Target, an Actinomycetes TetR family transcriptional regulator C-terminal domain-containing protein: MLGEGPCQGLPDGRVRGQDPIGHVQAARHYAERYRNLRQFYEAVFSALAERGELTSPIEPAALATMTIALINGLQQQWLFDRDSVNVEGAIRTFLLSIIPGLAA

Starting binder, a nanobody: QVKLEESGGGLVQAGGSLRLSCAASGRISRGTPMGWFRQTPGKERELVAAITSSGGATHYADSVKGRFTISRDNAKSTVYLQMNSLKPEDTAVYYCAAVDLGSALFYWGPGTQVTVSS

Computed backbone of the complex, before any changes:
């Protein structure tokens, strides 16, 4: 998550996360990772929609974005309350609700 | 742990064919959506093709539709990319990819070079 690393000052005058070249490269890496993940989820949902294997009418691109947001949000909640959030279980339950064949 | 390993890359003349293989081992050896990405120097990786866990549904980038075919053999935990009518523009490192849909863990292989000469 790009907002997670603190950009606070260091005793030696460097600000954590503010090395301009390193910060730009890290941000580009995260953006590329999310772009590839969105591409993959969208492709999978598109393939399923074409075969009538989704129970949701949501466009594959939007569904991919929403799924990734859900995963990230659940992971963030888990970081704050590890005993109350079952990330994998919640994600699986959601996916089963839109891909009934996933249960196999 | 999950490991993906590509094979089948090489040098081929324009108009030729290659078949890439990706062997999967570990937790996602079967039942997980898989796909192929490719990357040329200085550019971001781009999706080429994806296939569902059952193998029944596929998706292709517009640039390869009609020329490339993705398939899988779940008994061998292997996904394939048949590349026909290759063009110099298809020259890239091809990466096998897998996503555990439940955890969003994204796995890459080390990649295999495909070079298409004119």

The site was largely helical. At the outset, the nanobody's framework lay against target Asn36, Gln39 and Phe40, and its Glu44 formed a salt bridge with target Arg35. CDR2 covered the target from Ala43 to Arg51, while CDR3 met target Leu37, Phe40, Tyr41, Ile71 and Leu95. Residues are numbered sequentially along each chain, without an antibody scheme. All structures and binding outcomes here were computed, and none rests on measurement.

Once P33L and T52K were made, the predicted interaction with the target was undermined. In CDR1, Leu33 added target Phe40 to the proline's contact with target Val44. In CDR2, however, Thr52 had rested on target Leu48, whereas the long, charged lysine only brushed the surface. That lost packing may have outweighed the gain, and both swaps were dropped.

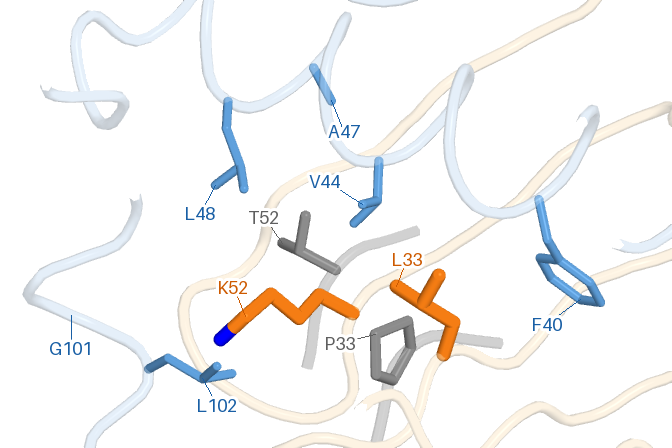
P33L and T52K near target Phe40, Val44 and Leu48, with old side chains gray, new ones orange and target residues blue. Only one of the repeated predictions is pictured each time, with dashes for its possible hydrogen bonds; the text counts only contacts that most of the models share.

When P33A and S103W were modeled, the complex was stabilized. Binder Ala33 touched target Phe40 instead of Val44. In CDR3, Ser103 had made no lasting contact, but the broad tryptophan ring reached target Val87 and Glu88, and binder Ala104 now met target Tyr41. The added surface plausibly helped, although neither swap was tested alone. This variant became the working design.

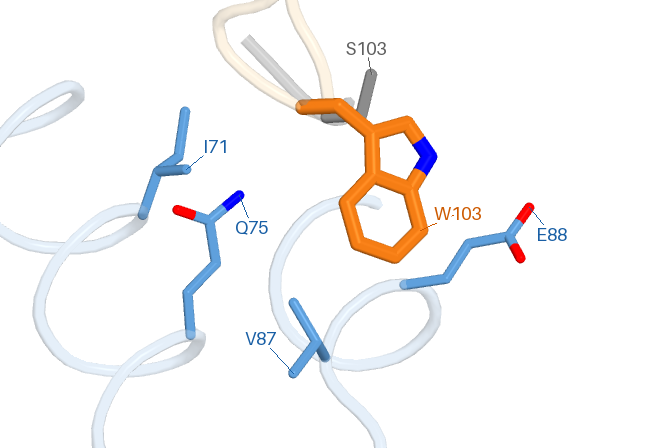
S103W with target Ile71, Gln75, Val87 and Glu88.

The binder bearing M34L and A97Q was predicted to engage the target less tightly than the working design. CDR1 position 34 still only grazed target Phe40, and Gln97, at the base of CDR3, lay against that ring as alanine had. Binder Phe106, however, lost target Asn36 and Phe40, suggesting that the larger glutamine crowded the area. Neither swap was kept.

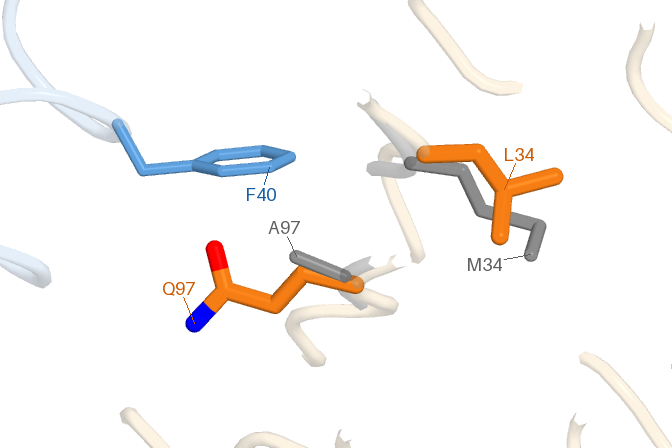
A97Q and M34L beside target Phe40.

Judged against the working design, the variant with V99L and F106S had a firmer predicted hold. In CDR3, Leu99 kept valine's contacts with target Phe40 and Tyr41 but not Leu37. Ser106 gave up phenylalanine's packing on target Asn36, Leu37 and Phe40, while adding a hydrogen bond to the backbone of target Glu4. Framework Arg45 and Leu47 gained backbone hydrogen bonds to target Gln39, so removing a bulky ring may have let the nanobody seat better. Both swaps were carried forward.

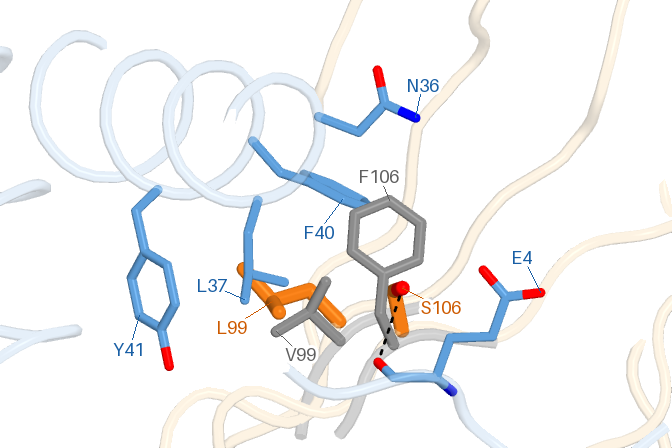
F106S and V99L with target Glu4, Leu37, Phe40 and Tyr41.

With R30H, L99F and S106F in place, the computed interaction was weakened. In CDR1, His30 lacked arginine's hydrogen bond to the backbone of target Gly101. Both new phenylalanines lay on target Leu37 and Phe40, but position 106 lost its bonds to target Glu4, and binder Ala104 lost its backbone bond to target Tyr41. The extra aromatic packing apparently did not repay these losses, and the variant was set aside.

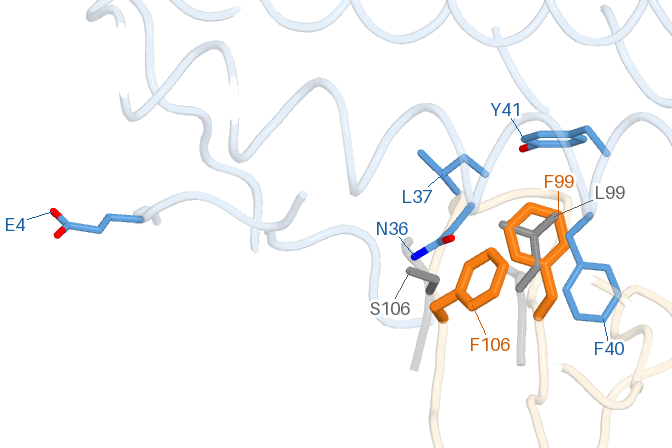
S106F and L99F with target Glu4, Leu37, Phe40 and Tyr41.

Modeling M34I, G35V and L99V gave a greatly destabilized complex. Binder Ile34 had no stable contact, and Val99 kept target Phe40 but lost Tyr41. At the end of CDR1, Val35 pressed on target Phe40, which glycine had only skimmed. Hydrogen bonds to target Gln39 and Glu4 disappeared, perhaps because a side chain at 35 wedged the partners apart.

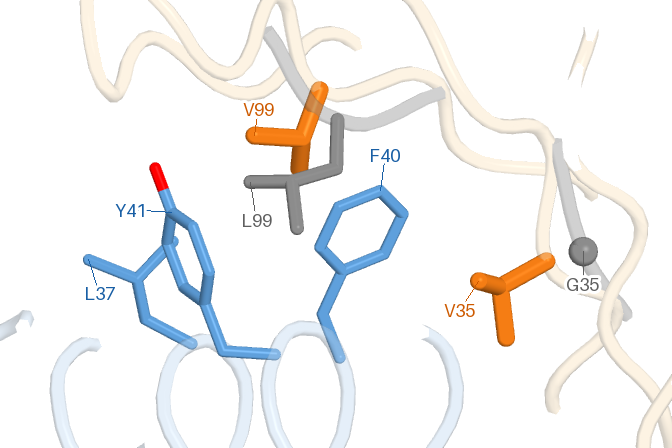
L99V and G35V near target Leu37, Phe40 and Tyr41.

A binder carrying L99V, L101N and A104I, all in CDR3, was expected to bind less tightly. Val99 retained both target aromatics this time, and Ile104 traded target Tyr41 for Glu88 and Ile91. Binder Leu101 had packed on target Tyr41 and Val44 and made a backbone hydrogen bond to the tyrosine, but asparagine held none of these contacts. A polar amide probably suited that nonpolar patch poorly.

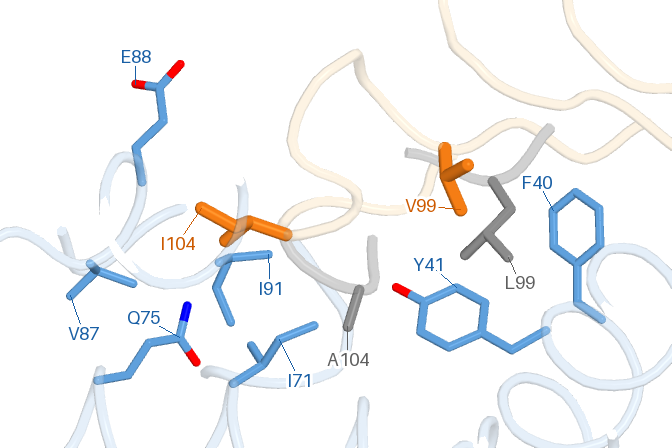
A104I and L99V with target Phe40, Tyr41, Ile71 and Ile91.

The predicted hold of the variant with L99F and L105R was far looser than the working design's. Binder Phe99 again added target Leu37, while CDR3 Arg105, like the leucine before it, merely skimmed the target's N-terminal segment. Farther away, binder Leu47 lost target Ala43 and binder Thr52 lost target Leu48. The larger ring may have disturbed how the nanobody sat, though the arginine could also have contributed.

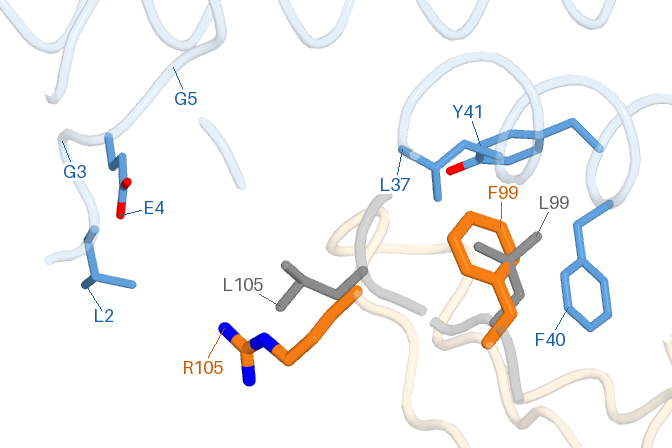
L99F and L105R with target Leu2, Leu37, Phe40 and Tyr41.

After M34A and L105F, the predicted interaction was essentially preserved. Binder Ala34 remained marginal to target Phe40. Phe105 settled on target Gly3 and Glu4, but binder Tyr107 lost target Leu2. One peripheral contact seemed to replace another, and the working design stayed unchanged.

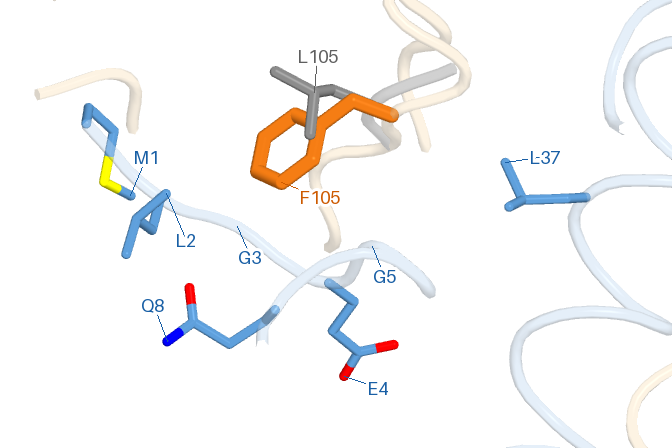
L105F with target Leu2, Gly3 and Glu4.

When G35Y, G55Q and L101D were modeled, the complex was severely destabilized. No reliable binding arrangement emerged, so the new contacts could not be read. CDR2 Gly55 had been clear of the target, but the other swaps offered possible causes: a large ring where binder Gly35 had skimmed target Phe40, and a negative charge where binder Leu101 had covered target Tyr41 and Val44.

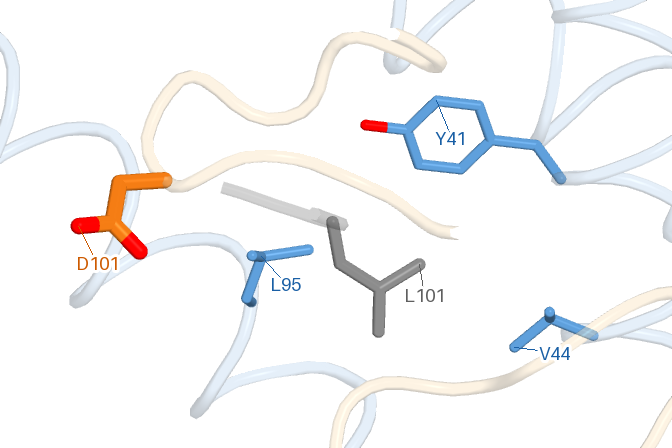
L101D, laid onto the earlier design's pose, with target Tyr41, Val44 and Leu95.

The binder with T58V, L99Y and Y107N was predicted to engage far less tightly. CDR2 position 58 remained peripheral, and CDR3 Asn107 lost tyrosine's contacts with target Leu2 and Gly3. Binder Tyr99 reached target Leu37 but left Tyr41. The nanobody shifted and both framework bonds to target Gln39 broke, consistent with a poor fit for a ring at 99.

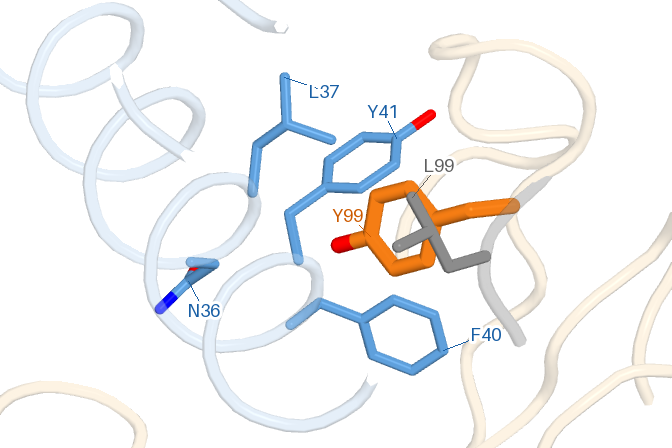
L99Y with target Leu37, Phe40 and Tyr41.

Compared with the working design, the variant with L99E, G102A and S106G had a looser computed hold. Its CDR3 gained hydrogen bonds from Glu99 to target Tyr41 and from the Ala102 backbone to target Gln75, but Gly106 lost target Glu4. The nanobody again moved, loosening its framework contacts. Placing a carboxylate against aromatic rings may have cost more than the new bonds returned.

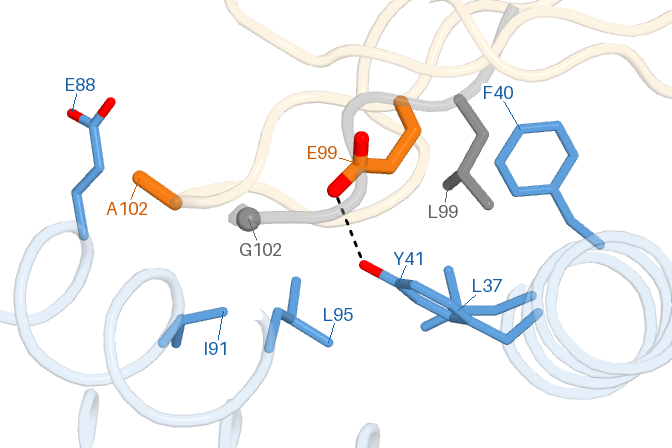
L99E and G102A with target Phe40, Tyr41, Glu88 and Ile91.

Once S54R, G102L and L105N were made, the predicted interaction was strengthened. CDR2 Ser54 had been out of contact, but arginine reached the target's terminal Ala104 and bonded to its backbone, as binder Arg30 now also did. Where binder Gly102 had only grazed the surface, leucine packed on target Glu88, Ile91 and Arg92, and Asn105 rested on target Glu4. These gains apparently outweighed the loss of binder Ser106's bonds to target Glu4. The three swaps entered the working design together.

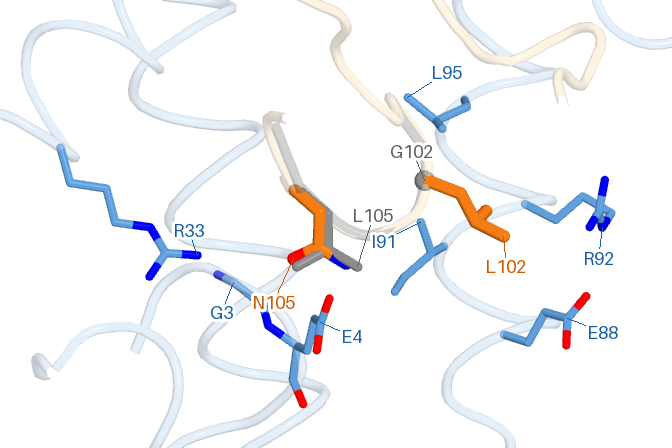
G102L and L105N with target Glu4, Glu88, Ile91 and Arg92.

With G31I and W103K, the modeled complex was largely unaffected. CDR1 Ile31 made no lasting contact where glycine had made little, and Lys103 surrendered tryptophan's packing on target Val87, Glu88 and Ile91. Binder Arg30 left target Ala104 for a salt bridge with target Glu88, which may have compensated. The tryptophan thus appeared replaceable at this stage, but neither swap was adopted.

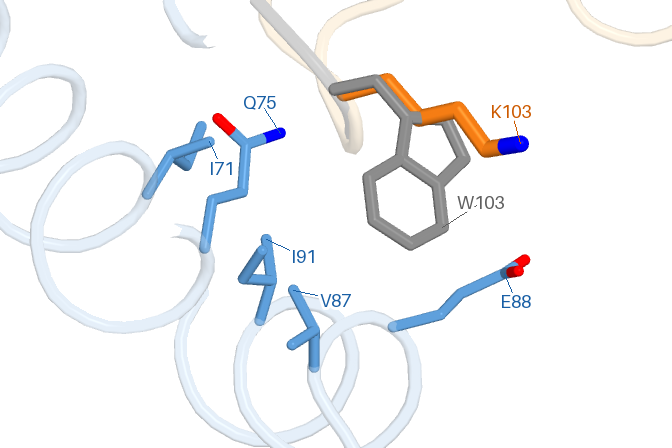
W103K with target Val87, Glu88 and Ile91.

The binder bearing L99F and L101H was expected to bind far less tightly than the working design. Phe99 gained target Leu37, and the more polar His101 touched target Leu95 instead of Val44. Both left target Tyr41, and the backbone bond from position 101 was lost. Releasing that tyrosine from both positions was a likely cause.

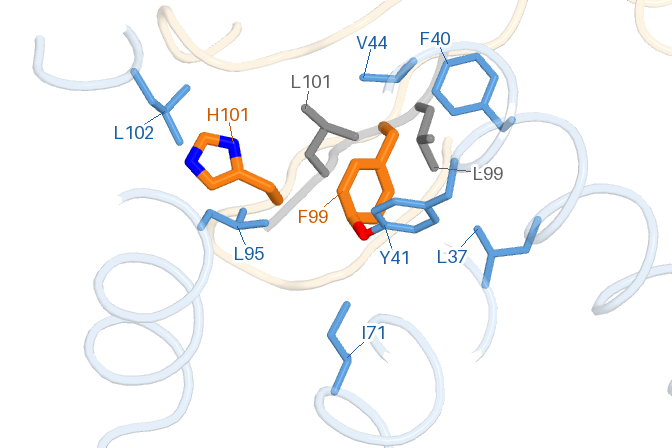
L101H and L99F with target Phe40, Tyr41, Val44 and Leu95.

The variant with L99Y, L101W and N105H had a much looser predicted hold. Binder Trp101 kept leucine's contacts and added target Phe45 and Ile99. Yet binder Tyr99 again abandoned target Tyr41, His105 lost target Glu4, and framework Arg45 lost its bond to target Gln39. The tryptophan's own effect could not be separated from these losses.

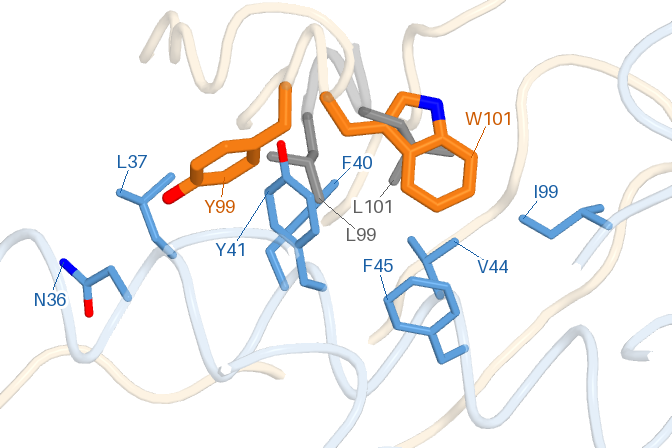
L101W and L99Y with target Phe40, Tyr41, Phe45 and Ile99.

Following W103T and A104G, the computed interaction stayed about as strong as before. Binder Thr103 lost the tryptophan's packing, and Gly104 lost alanine's packing on target Tyr41 and Ile71 while keeping the backbone bond to the tyrosine. That bond, together with binder Leu102 nearby, may have sufficed. The swaps were not retained.

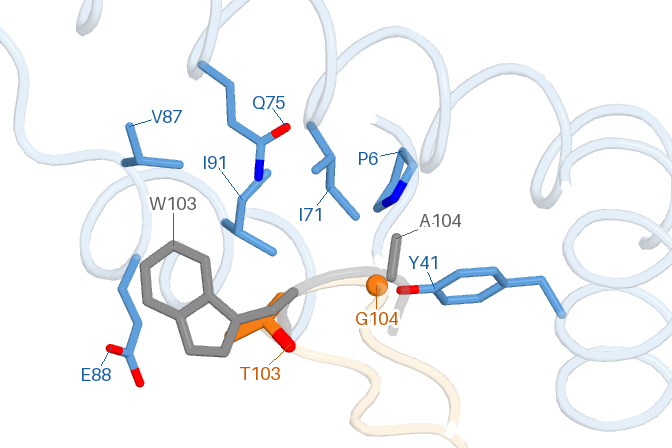
A104G and W103T with target Tyr41, Ile71, Val87 and Ile91.

When H59L and A97S were modeled, the complex's stability was little changed. CDR2 Leu59 covered target Ala43, Ser46 and Ala47 just as histidine had, suggesting that this surface needed no particular polar group. Binder Ser97, close to alanine in size, still met target Phe40. The working design was kept.

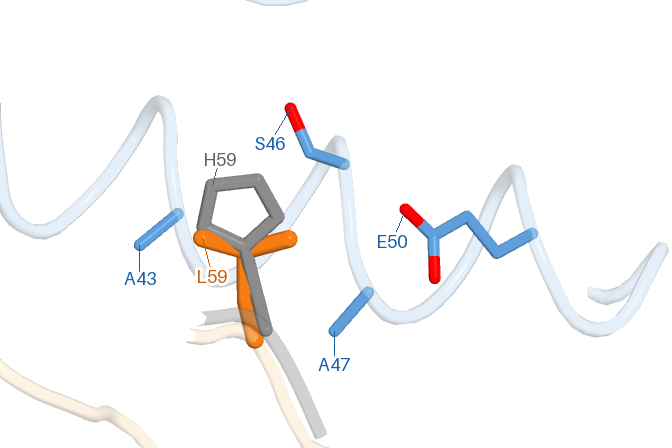
H59L with target Ala43, Ser46 and Ala47.

The binder with G55F and L101V was predicted to engage about as tightly as the working design. Phe55 added packing on target Leu48, Glu53 and Gly101, although neighboring binder Gly56 lost its bond to target Arg51. Binder Val101 exchanged target Val44 for Leu95 but kept both its packing and its backbone bond with target Tyr41. A smaller aliphatic residue seemed adequate there, but neither swap was taken up.

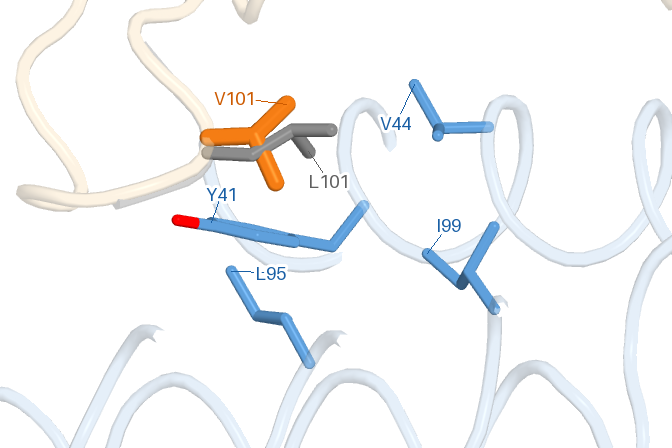
L101V with target Tyr41, Val44 and Leu95.

The best design overall therefore carried P33A, S54R, V99L, G102L, S103W, L105N and F106S. It was predicted to bind far better than the starting nanobody, with a confidently modeled interface.

Final binder: QVKLEESGGGLVQAGGSLRLSCAASGRISRGTAMGWFRQTPGKERELVAAITSRGGATHYADSVKGRFTISRDNAKSTVYLQMNSLKPEDTAVYYCAALDLLWANSYWGPGTQVTVSS

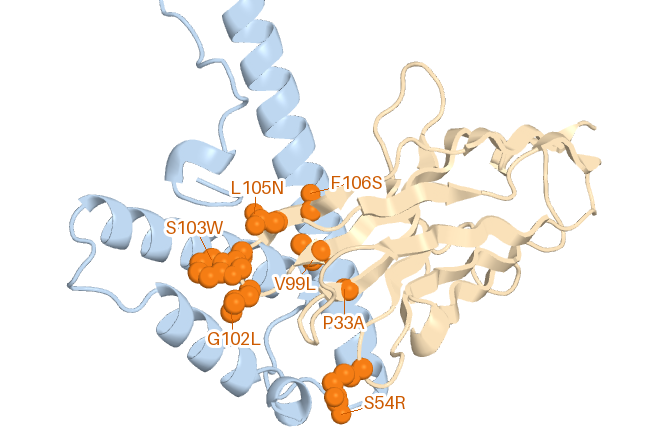
The final complex, with the target pale blue, the binder pale orange and side chains changed from the start as orange spheres.

For this target, the predictions favor a binder that packs closely around target Phe40 and Tyr41 while preserving the framework's backbone bonds to target Gln39. They favor leucine at binder position 99, leucine or valine at 101, and small residues at 35, 97 and 104, with the backbones of 101 and 104 bonded to the tyrosine. At the edges, the favored combinations included binder Leu102 against target Ile91, Arg54 reaching the target's C-terminus, and serine in place of phenylalanine at 106. Binder positions 59, 103 and 105 appeared more tolerant.

The predictions discourage aromatic or charged residues at binder position 99, polar residues at 101, and added bulk at 35 or 97. Because swaps always came in groups, these preferences remain inferences, but added contacts repeatedly failed to help when the existing hold on target Gln39 or Tyr41 was disturbed.